# Side-chain changes in a nanobody against a DUF4296 domain-containing protein

Target, a DUF4296 domain-containing protein: MVQRLAVLGLAVLIIAGCKKQEQTKFTPPPDGKVTKELADKYIKAAKALELAIVRHQTYIRDFMRRFKIDSLSQLQDTAFIREHPEVMDAWQRLQRRWKEAEQDAYRRAGLTEDAFNWIGMALTDTINADIREYVQKALTAE

Starting nanobody, numbered sequentially along the chain: QVQLVESGGGLVQAEGSLRLSCLVSGDIIILYLMGWYRQAPGKQREFVARITFTGIPDYADSVRGRFTISKDNSKKTLYLQMGSLQPEDTAVYYCRLEYDDDYWGQGTQVTVSS

This is the structural model for those sequences.
């Protein structure tokens, strides 16, 4: 116990541990309002996510072609999964690639995942009706 | 394996409110487009509301202004806040994940008494 804490304390204590925890936290505004600054970051992340989703759909189509899968519902079939571990390995790699792209979208927009999710929920509140319209306009404009 | 499990249904008086939840389990699917559908006895299943991954909602005209769809990605949970409920809202409500149209929940009953 003490040796592991000392190693982490020596290498990480002053800089990485504290910074990592603080940098990953998001505290929702206490009034529940989405500021324009948060909305603009949300728009940036959302646009990046939409592009990543389109790109990922291409990867899924290539995956389905490669393994001759007619429907993603086949991945719910326990007998199929048991008989074809190579398909599930490839699918898991695709899911990890998606997670990385998702996290990149948040990071590049200056948001944490928690902040993005909070904003998406908060925009449904009536106190955010005007800023919700602003966001929706930006996300549906070409 | 993807599973959708609805909850929060029940009996409520007219003008009352209910909040439905749909928990999505499984690691395989992007929660791209999620929605709520409903089916009253003897009627076809009908669209109620849907929401994109990035939170853009769409509503059937019959519920616009009364119902609010939302999603919590961290909890993998879709919500339907139903207000100003009327007896005509009585139905089984189904959660749907519209990625390739394959994933439905088993439904939760909502009954609105007059």
């Amino acid at each position: 116990m003490v040796q592991r804490l000392a190693v982490l304390g020596l290498a990480v204590l002053i800089i990485a541990g504290c910074k990592k925890q603080e940098q990953t936290k998001f505290t929702p505004p206490p009034d529940g309002k989405v500021t324009k600054e948060l909305a603009d970051k949300y728009i940036k992340a959302a646009k990046a996510l939409e592009l990543a989703i389109v790109r990922h759909q291409t990867y899924i189509r290539d995956f389905m072609r490669r393994f001759k899968i007619d429907s993603l519902s086949q991945l719910q079939d326990t007998a199929f999964i048991r008989e074809h571990p190579e398909v599930m390995d490839a699918w898991q790699r695709l899911q990890r690639r998606w997670k990385e792209a998702e996290q990149d979208a948040y990071r590049r927009a200056g948001l944490t995942e928690d902040a993005f999710n909070w904003i998406g929920m908060a925009l449904t509140d009536t106190i955010n009706a005007d800023i919700r319209e602003y966001v929706q306009k930006a996300l549906t404009a070409e | 394996q993807v599973q959708l499990v609805e909850s929060g249904g029940g009996l409520v008086q007219a003008e009352g409110s209910l909040r439905l939840s749909c928990l999505v389990s499984g690691d395989i699917i992007i929660l791209y487009l999620m929605g709520w559908y409903r089916q009253a006895p003897g009627k076809q299943r009908e669209f109620v509301a849907r929401i994109t991954f990035t939170g853009i909602p769409d509503y059937a005209d019959s519920v616009r202004g009364r119902f609010t769809i939302s999603k919590d990605n961290s909890k993998k949970t879709l919500y339907l806040q139903m207000g100003s409920l009327q007896p005509e809202d009585t139905a089984v409500y189904y959660c749907r994940l519209e990625y390739d149209d394959d994933y439905w929940g088993q439904g939760t009953q909502v009954t609105v008494s007059s």

All structures and outcomes described here are computed predictions, not measurements.

## Gly55Asp

Gly55, in the binder's CDR2, grazes target Tyr42. Replacing it with aspartate is predicted to weaken binding greatly, and the change is dropped. No reliable pose emerges; the site may lack room for a charged side chain.

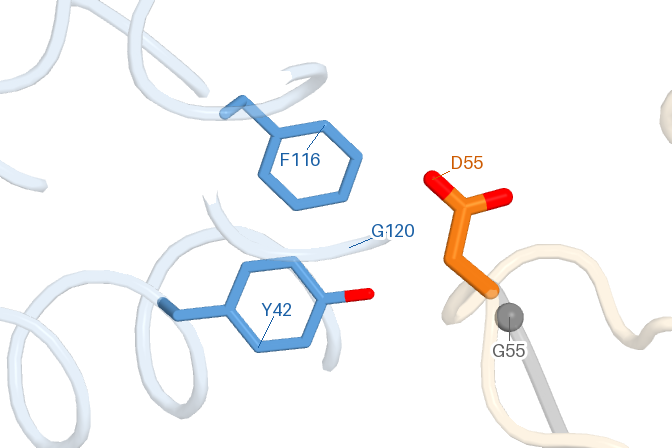
Gly55Asp near target Tyr42, Phe116 and Gly120, with the old residue gray, the new one orange and the target blue. Dashes in these pictures mark polar contacts in a single prediction; the text counts only contacts that most of the models share.

## Asp27Lys

Binder Asp27, in CDR1, makes a backbone hydrogen bond with target Gln95. The lysine variant ranks far lower and is set aside. Its placement is uncertain, and since lysine keeps the same backbone groups, that bond alone does not explain the loss.

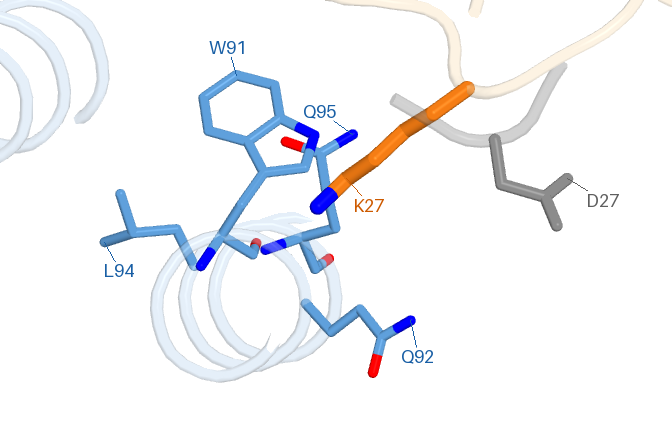
Asp27Lys laid onto the earlier pose, near target Trp91, Leu94 and Gln95.

## Thr54Pro

In CDR2, Thr54 lies against target Ala46 and Glu50, hydrogen bonds to Glu50, and forms a backbone hydrogen bond with Tyr42. Proline here is expected to reduce affinity sharply, so threonine stays. The complex cannot be modelled confidently, perhaps because proline has neither a hydroxyl nor a backbone NH to donate.

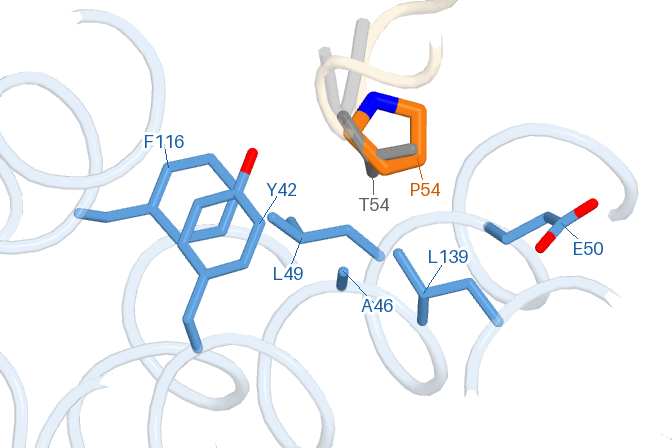
Thr54Pro near target Tyr42, Ala46 and Glu50.

## Ile29Val, Tyr32Val, Ile56Leu and Tyr99Leu

Binder Ile29 brushes target Trp91 and Gln95, while Tyr32 rests on Ile53, Ile56 on Leu139 and Thr140, and Tyr99 on Leu72. The variant is a poorer predicted binder and is discarded. It has no dependable pose. Losing two aromatic rings may thin the packing, but the four effects cannot be separated.

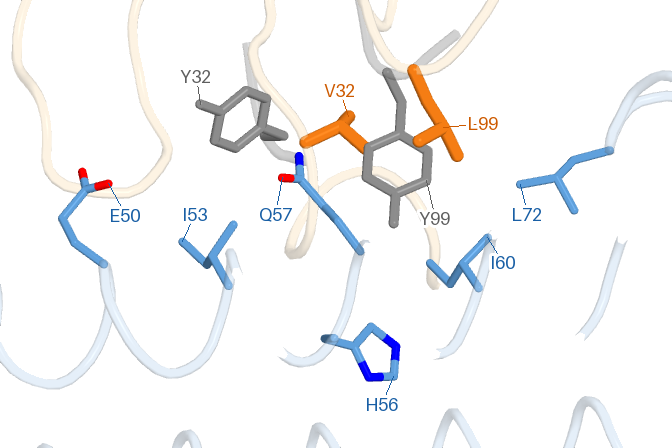
Tyr99Leu and Tyr32Val near target Ile53, Ile60 and Leu72.

## Tyr103Ser

Tyr103, in CDR3, makes only glancing contact with target Leu72 and Ser73. With serine, the design is far inferior by the score, and tyrosine is retained. No convincing pose is found. Such light contacts hardly explain this, though the ring may support the binder's own loop.

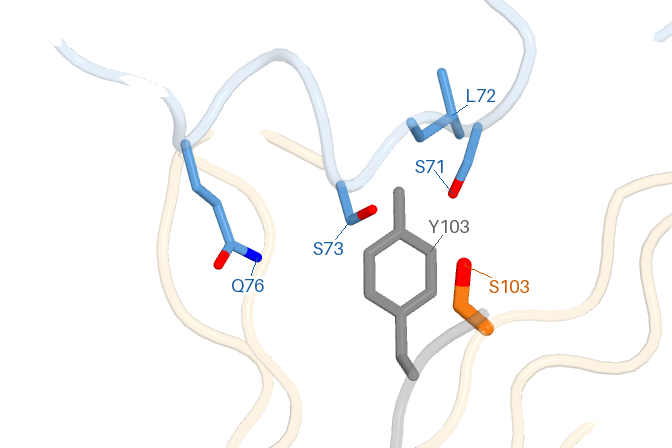
Tyr103Ser near target Leu72, Ser73 and Gln76.

## Leu31Pro

Leu31, in CDR1, has no consistent contact with the target. Proline is predicted to strengthen binding, and this variant becomes the best design so far. Pro31 makes no consistent contact either. Because proline restricts the backbone, it may help hold the loop in a shape that fits.

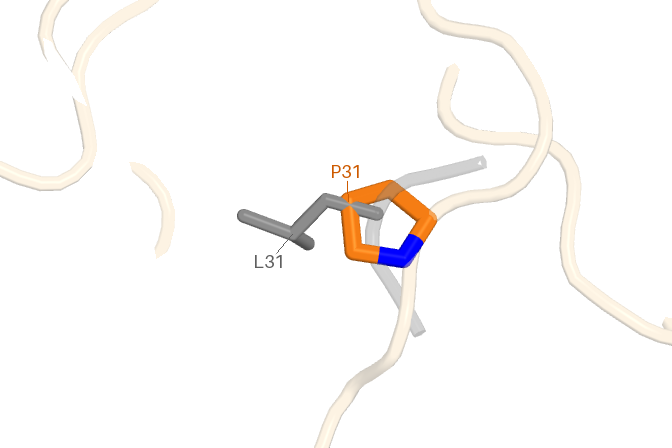
Leu31Pro, with no target residue close enough to be drawn.

## Tyr32Arg, Thr54Ser, Asp100Glu and Asp101Ala

Binder Tyr32 meets target Ile53, and Thr54 keeps its hydrogen bonds while packing on Ala46, Leu49 and Glu50. In CDR3, Asp100 touches target Leu72 and Asp101 hydrogen bonds to Ser71. The variant ranks far below the Pro31 design and is abandoned. Its pose is unresolved; plausible costs include the lost threonine methyl, the lost Asp101 carboxylate and a charge beside hydrophobic Ile53.

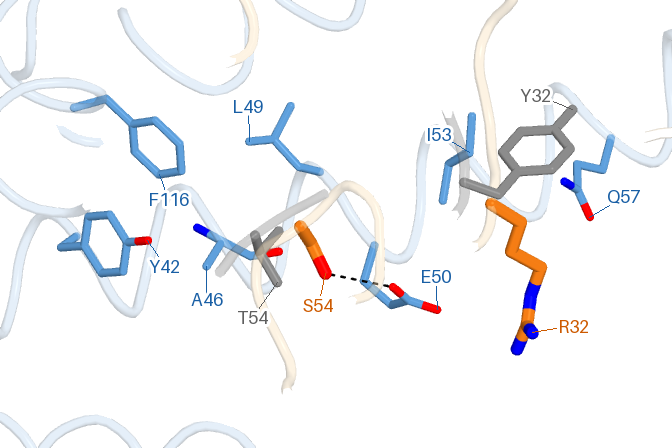
Thr54Ser and Tyr32Arg near target Leu49, Glu50 and Ile53.

## Phe53Gly, Pro57Ser, Asp101Pro and Tyr103Pro

Phe53, in CDR2, sits against target Leu49, Ile53 and Trp98. Binder Pro57 contacts target Gln136, Asp101 bonds to Ser71, and Tyr103 has no lasting contact. Together the changes are expected to reduce affinity greatly, and none is kept. No trustworthy pose results. Removing the ring could leave a hydrophobic patch uncovered, and two prolines could distort CDR3.

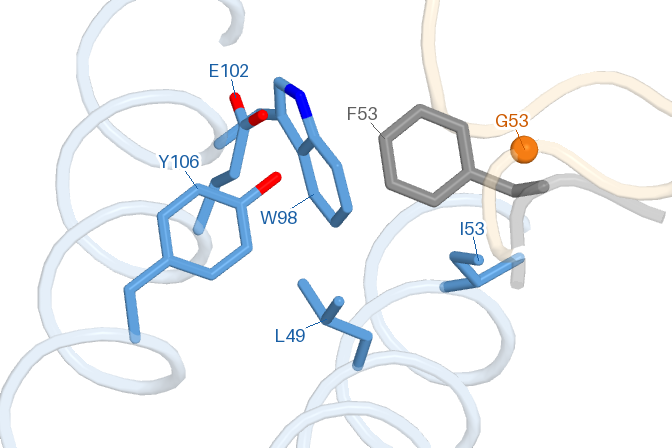
Phe53Gly laid onto the earlier pose, near target Leu49, Ile53 and Trp98.

## Gly55Trp

Binder Gly55 still just reaches target Tyr42. Tryptophan gives a poorer predicted binder than the best design so far, so glycine remains. The new ring does pack against target Phe116, Asn117, Gly120 and Met121. Since aspartate also loses here, glycine's small size or backbone freedom may matter more than added contact.

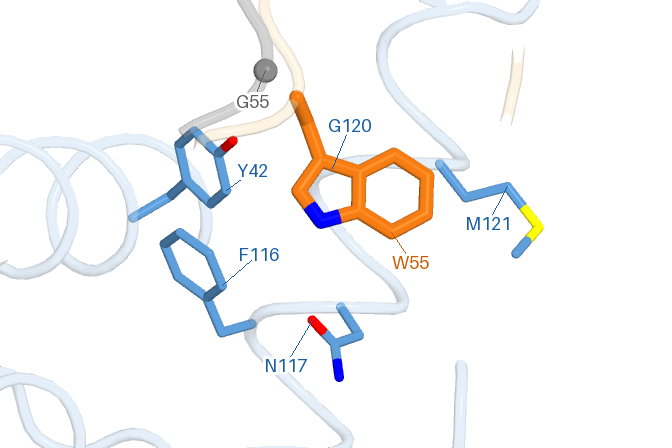
Gly55Trp near target Phe116, Asn117, Gly120 and Met121.

## Gly55Asp, Ile56Phe, Tyr99Phe and Asp101Gly

Binder Gly55 skims target Tyr42, Ile56 and Tyr99 lean on Leu139 and Leu72 respectively, and Asp101 bonds to Ser71. This combination is predicted to weaken binding severely and is rejected. It cannot be placed with confidence. Gly55Asp was very costly alone and may suffice to explain the result, which says little about the other changes.

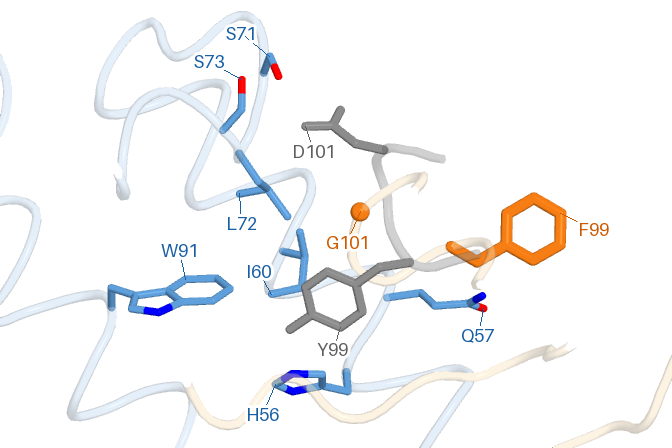
Tyr99Phe and Asp101Gly laid onto the earlier pose, near target Ile60, Ser71 and Leu72.

## Ile28Phe, Phe53Arg, Gly55Ala and Asp100Glu

Binder Ile28 and Gly55 lightly touch target Trp91 and Tyr42 respectively. Phe53 covers target Leu49, Ile53 and Trp98, and Asp100 meets Leu72. The variant ranks much lower and goes no further. With no reliable pose, the cause is uncertain, but arginine brings charge to a hydrophobic patch and Gly55 again gains a side chain.

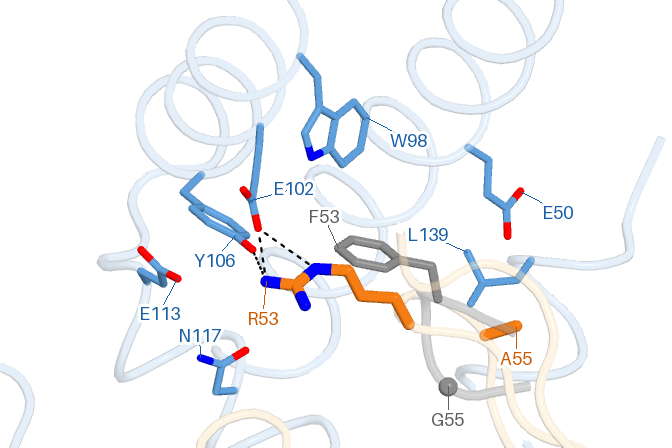
Phe53Arg and Gly55Ala near target Glu50, Trp98 and Glu102.

## Ile29Val, Ile30Phe, Tyr99Phe and Asp100Phe

In CDR1, Ile29 has no persistent contact and Ile30 rests on target Trp98. In CDR3, Tyr99 and Asp100 both touch target Leu72. These changes are expected to enhance affinity, and all four join Pro31 in the best design so far.

Val29 still lacks steady contact, but Phe30 reaches target His56, Trp91, Gln95 and Trp98. Phe99 contacts target Ile60 and Leu72, and Phe100 spreads across Gln57, Ile60, Arg61 and Leu72. The rings probably bury more nonpolar surface, although no single change can be credited. Val29 and Phe99 both appeared in losing variants, which shows how little a group's result says about each member.

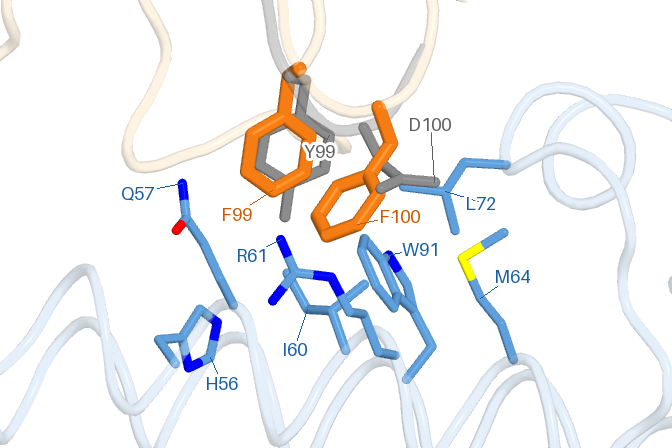
Asp100Phe and Tyr99Phe near target Gln57, Ile60, Arg61 and Leu72.

## Leu33Asn, Gly55Asn, Phe100Gly and Asp101Gly

Binder Leu33 makes no regular contact, and Gly55 grazes target Tyr42. Phe100 covers target Gln57, Ile60, Arg61 and Leu72, while Asp101 hydrogen bonds to Ser71 and the backbone of Leu72 and Ser73. The result is a far poorer predicted binder, and it is not kept. Its pose is undetermined. The two glycines remove packing and hydrogen-bonding groups and may loosen CDR3; Asn55 may add to the cost.

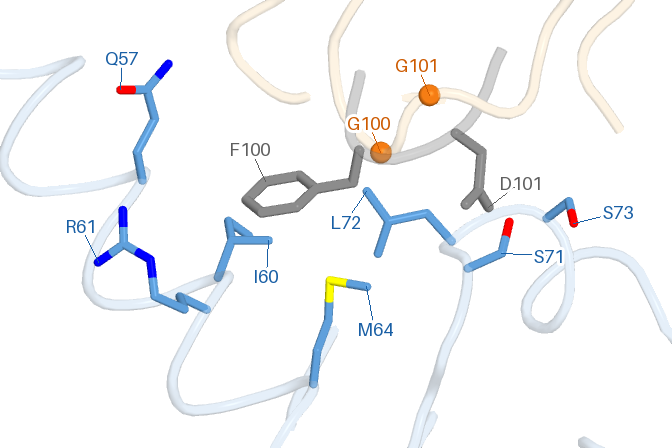
Phe100Gly and Asp101Gly near target Ile60, Ser71, Leu72 and Ser73.

## Pro57Thr

Pro57, in CDR2, now only brushes target Gln136. The threonine variant ranks about level with the best design so far, which keeps proline. Thr57 touches Gln136 just as lightly, suggesting a tolerant position at the rim.

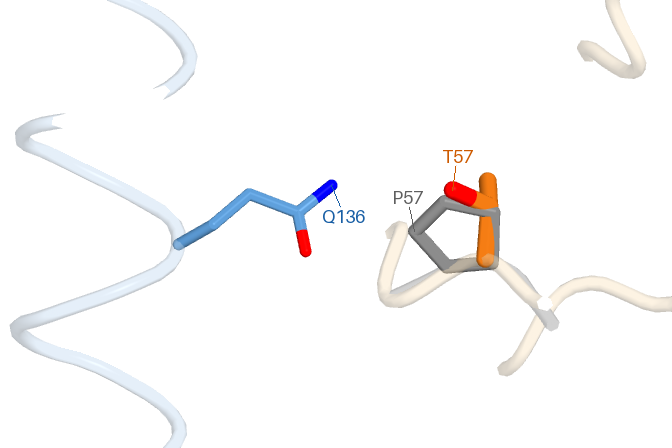
Pro57Thr beside target Gln136.

## Pro57His

The same proline, in faint contact with target Gln136, becomes histidine. Predicted affinity is essentially unchanged, and proline again stays. His57 packs on target Arg132 and makes a backbone hydrogen bond with Gln136. At an exposed edge, such contacts may merely replace interactions with water.

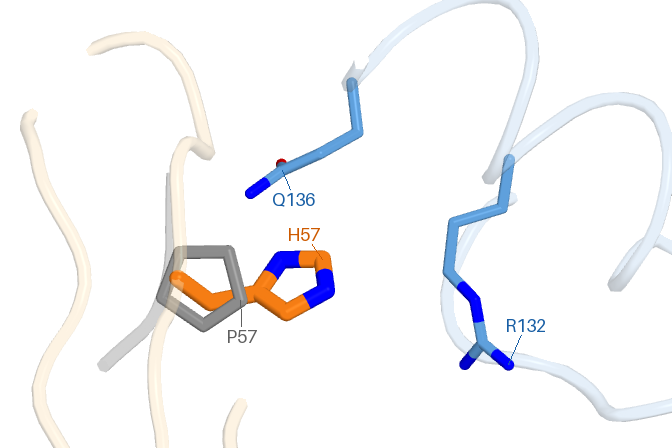
His57 replacing Pro57 near target Arg132 and Gln136.

## Leu33Asn

Leu33, in CDR1, has no steady contact with the target. Asparagine alone is superior by the score and is kept, so the earlier loss involving it probably came from the accompanying changes. Asn33 also makes no steady contact, but elsewhere binder Val29 now packs on target Lys99, Pro57 on Gln136 and Phe99 on Trp91. The change may act indirectly, by letting the loops settle differently.

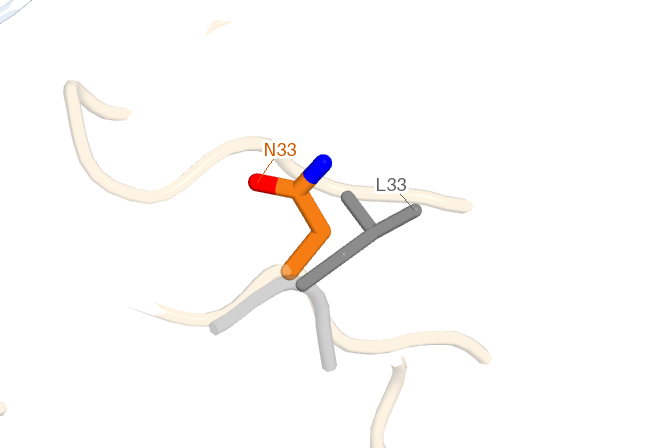
Leu33Asn, with no target residue near enough to be drawn.

## The resulting design

The best design overall carries Ile29Val, Ile30Phe, Leu31Pro, Leu33Asn, Tyr99Phe and Asp100Phe. It ranks far above the starting nanobody, and its interface is predicted with confidence.

Final sequence: QVQLVESGGGLVQAEGSLRLSCLVSGDIVFPYNMGWYRQAPGKQREFVARITFTGIPDYADSVRGRFTISKDNSKKTLYLQMGSLQPEDTAVYYCRLEFFDDYWGQGTQVTVSS

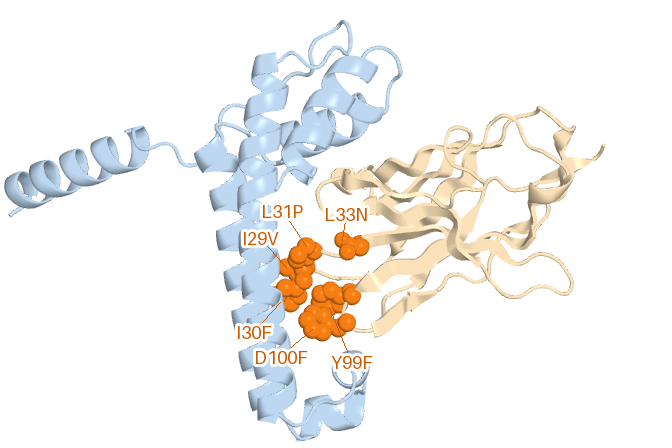
The final complex, with the target pale blue, the binder pale orange and the side chains that differ from the start as orange spheres.

## What this target wants from a binder

The predictions favor aromatic side chains against the target's hydrophobic helix faces. Binder Phe30 covers target Ile60, Trp91, Leu94 and Trp98, and Phe53 covers Leu49, Ile53 and Trp98. Phe99 and Phe100 share target Ile60 and Leu72, reaching Trp91 and Met64 respectively. Smaller nonpolar residues extend the packing, with binder Val29 against target Gln95 and Lys99, and Ile56 against Leu139 and Thr140.

The models also favor two polar anchors: binder Thr54, bonded to target Tyr42 and Glu50, and Asp101, bonded to the Ser71 to Ser73 segment. In CDR1 they prefer proline at 31, which finally packs on target Ile53 and Trp98, and asparagine at 33, both possibly for loop shape. Binder position 57 tolerates proline, threonine or histidine.

The predictions argue against replacing Gly55, and against lysine at 27, proline at 54 and serine at 103. Removing the Phe53 or Phe100 ring or the Asp101 carboxylate also looks unfavorable, though that evidence comes only from combined changes.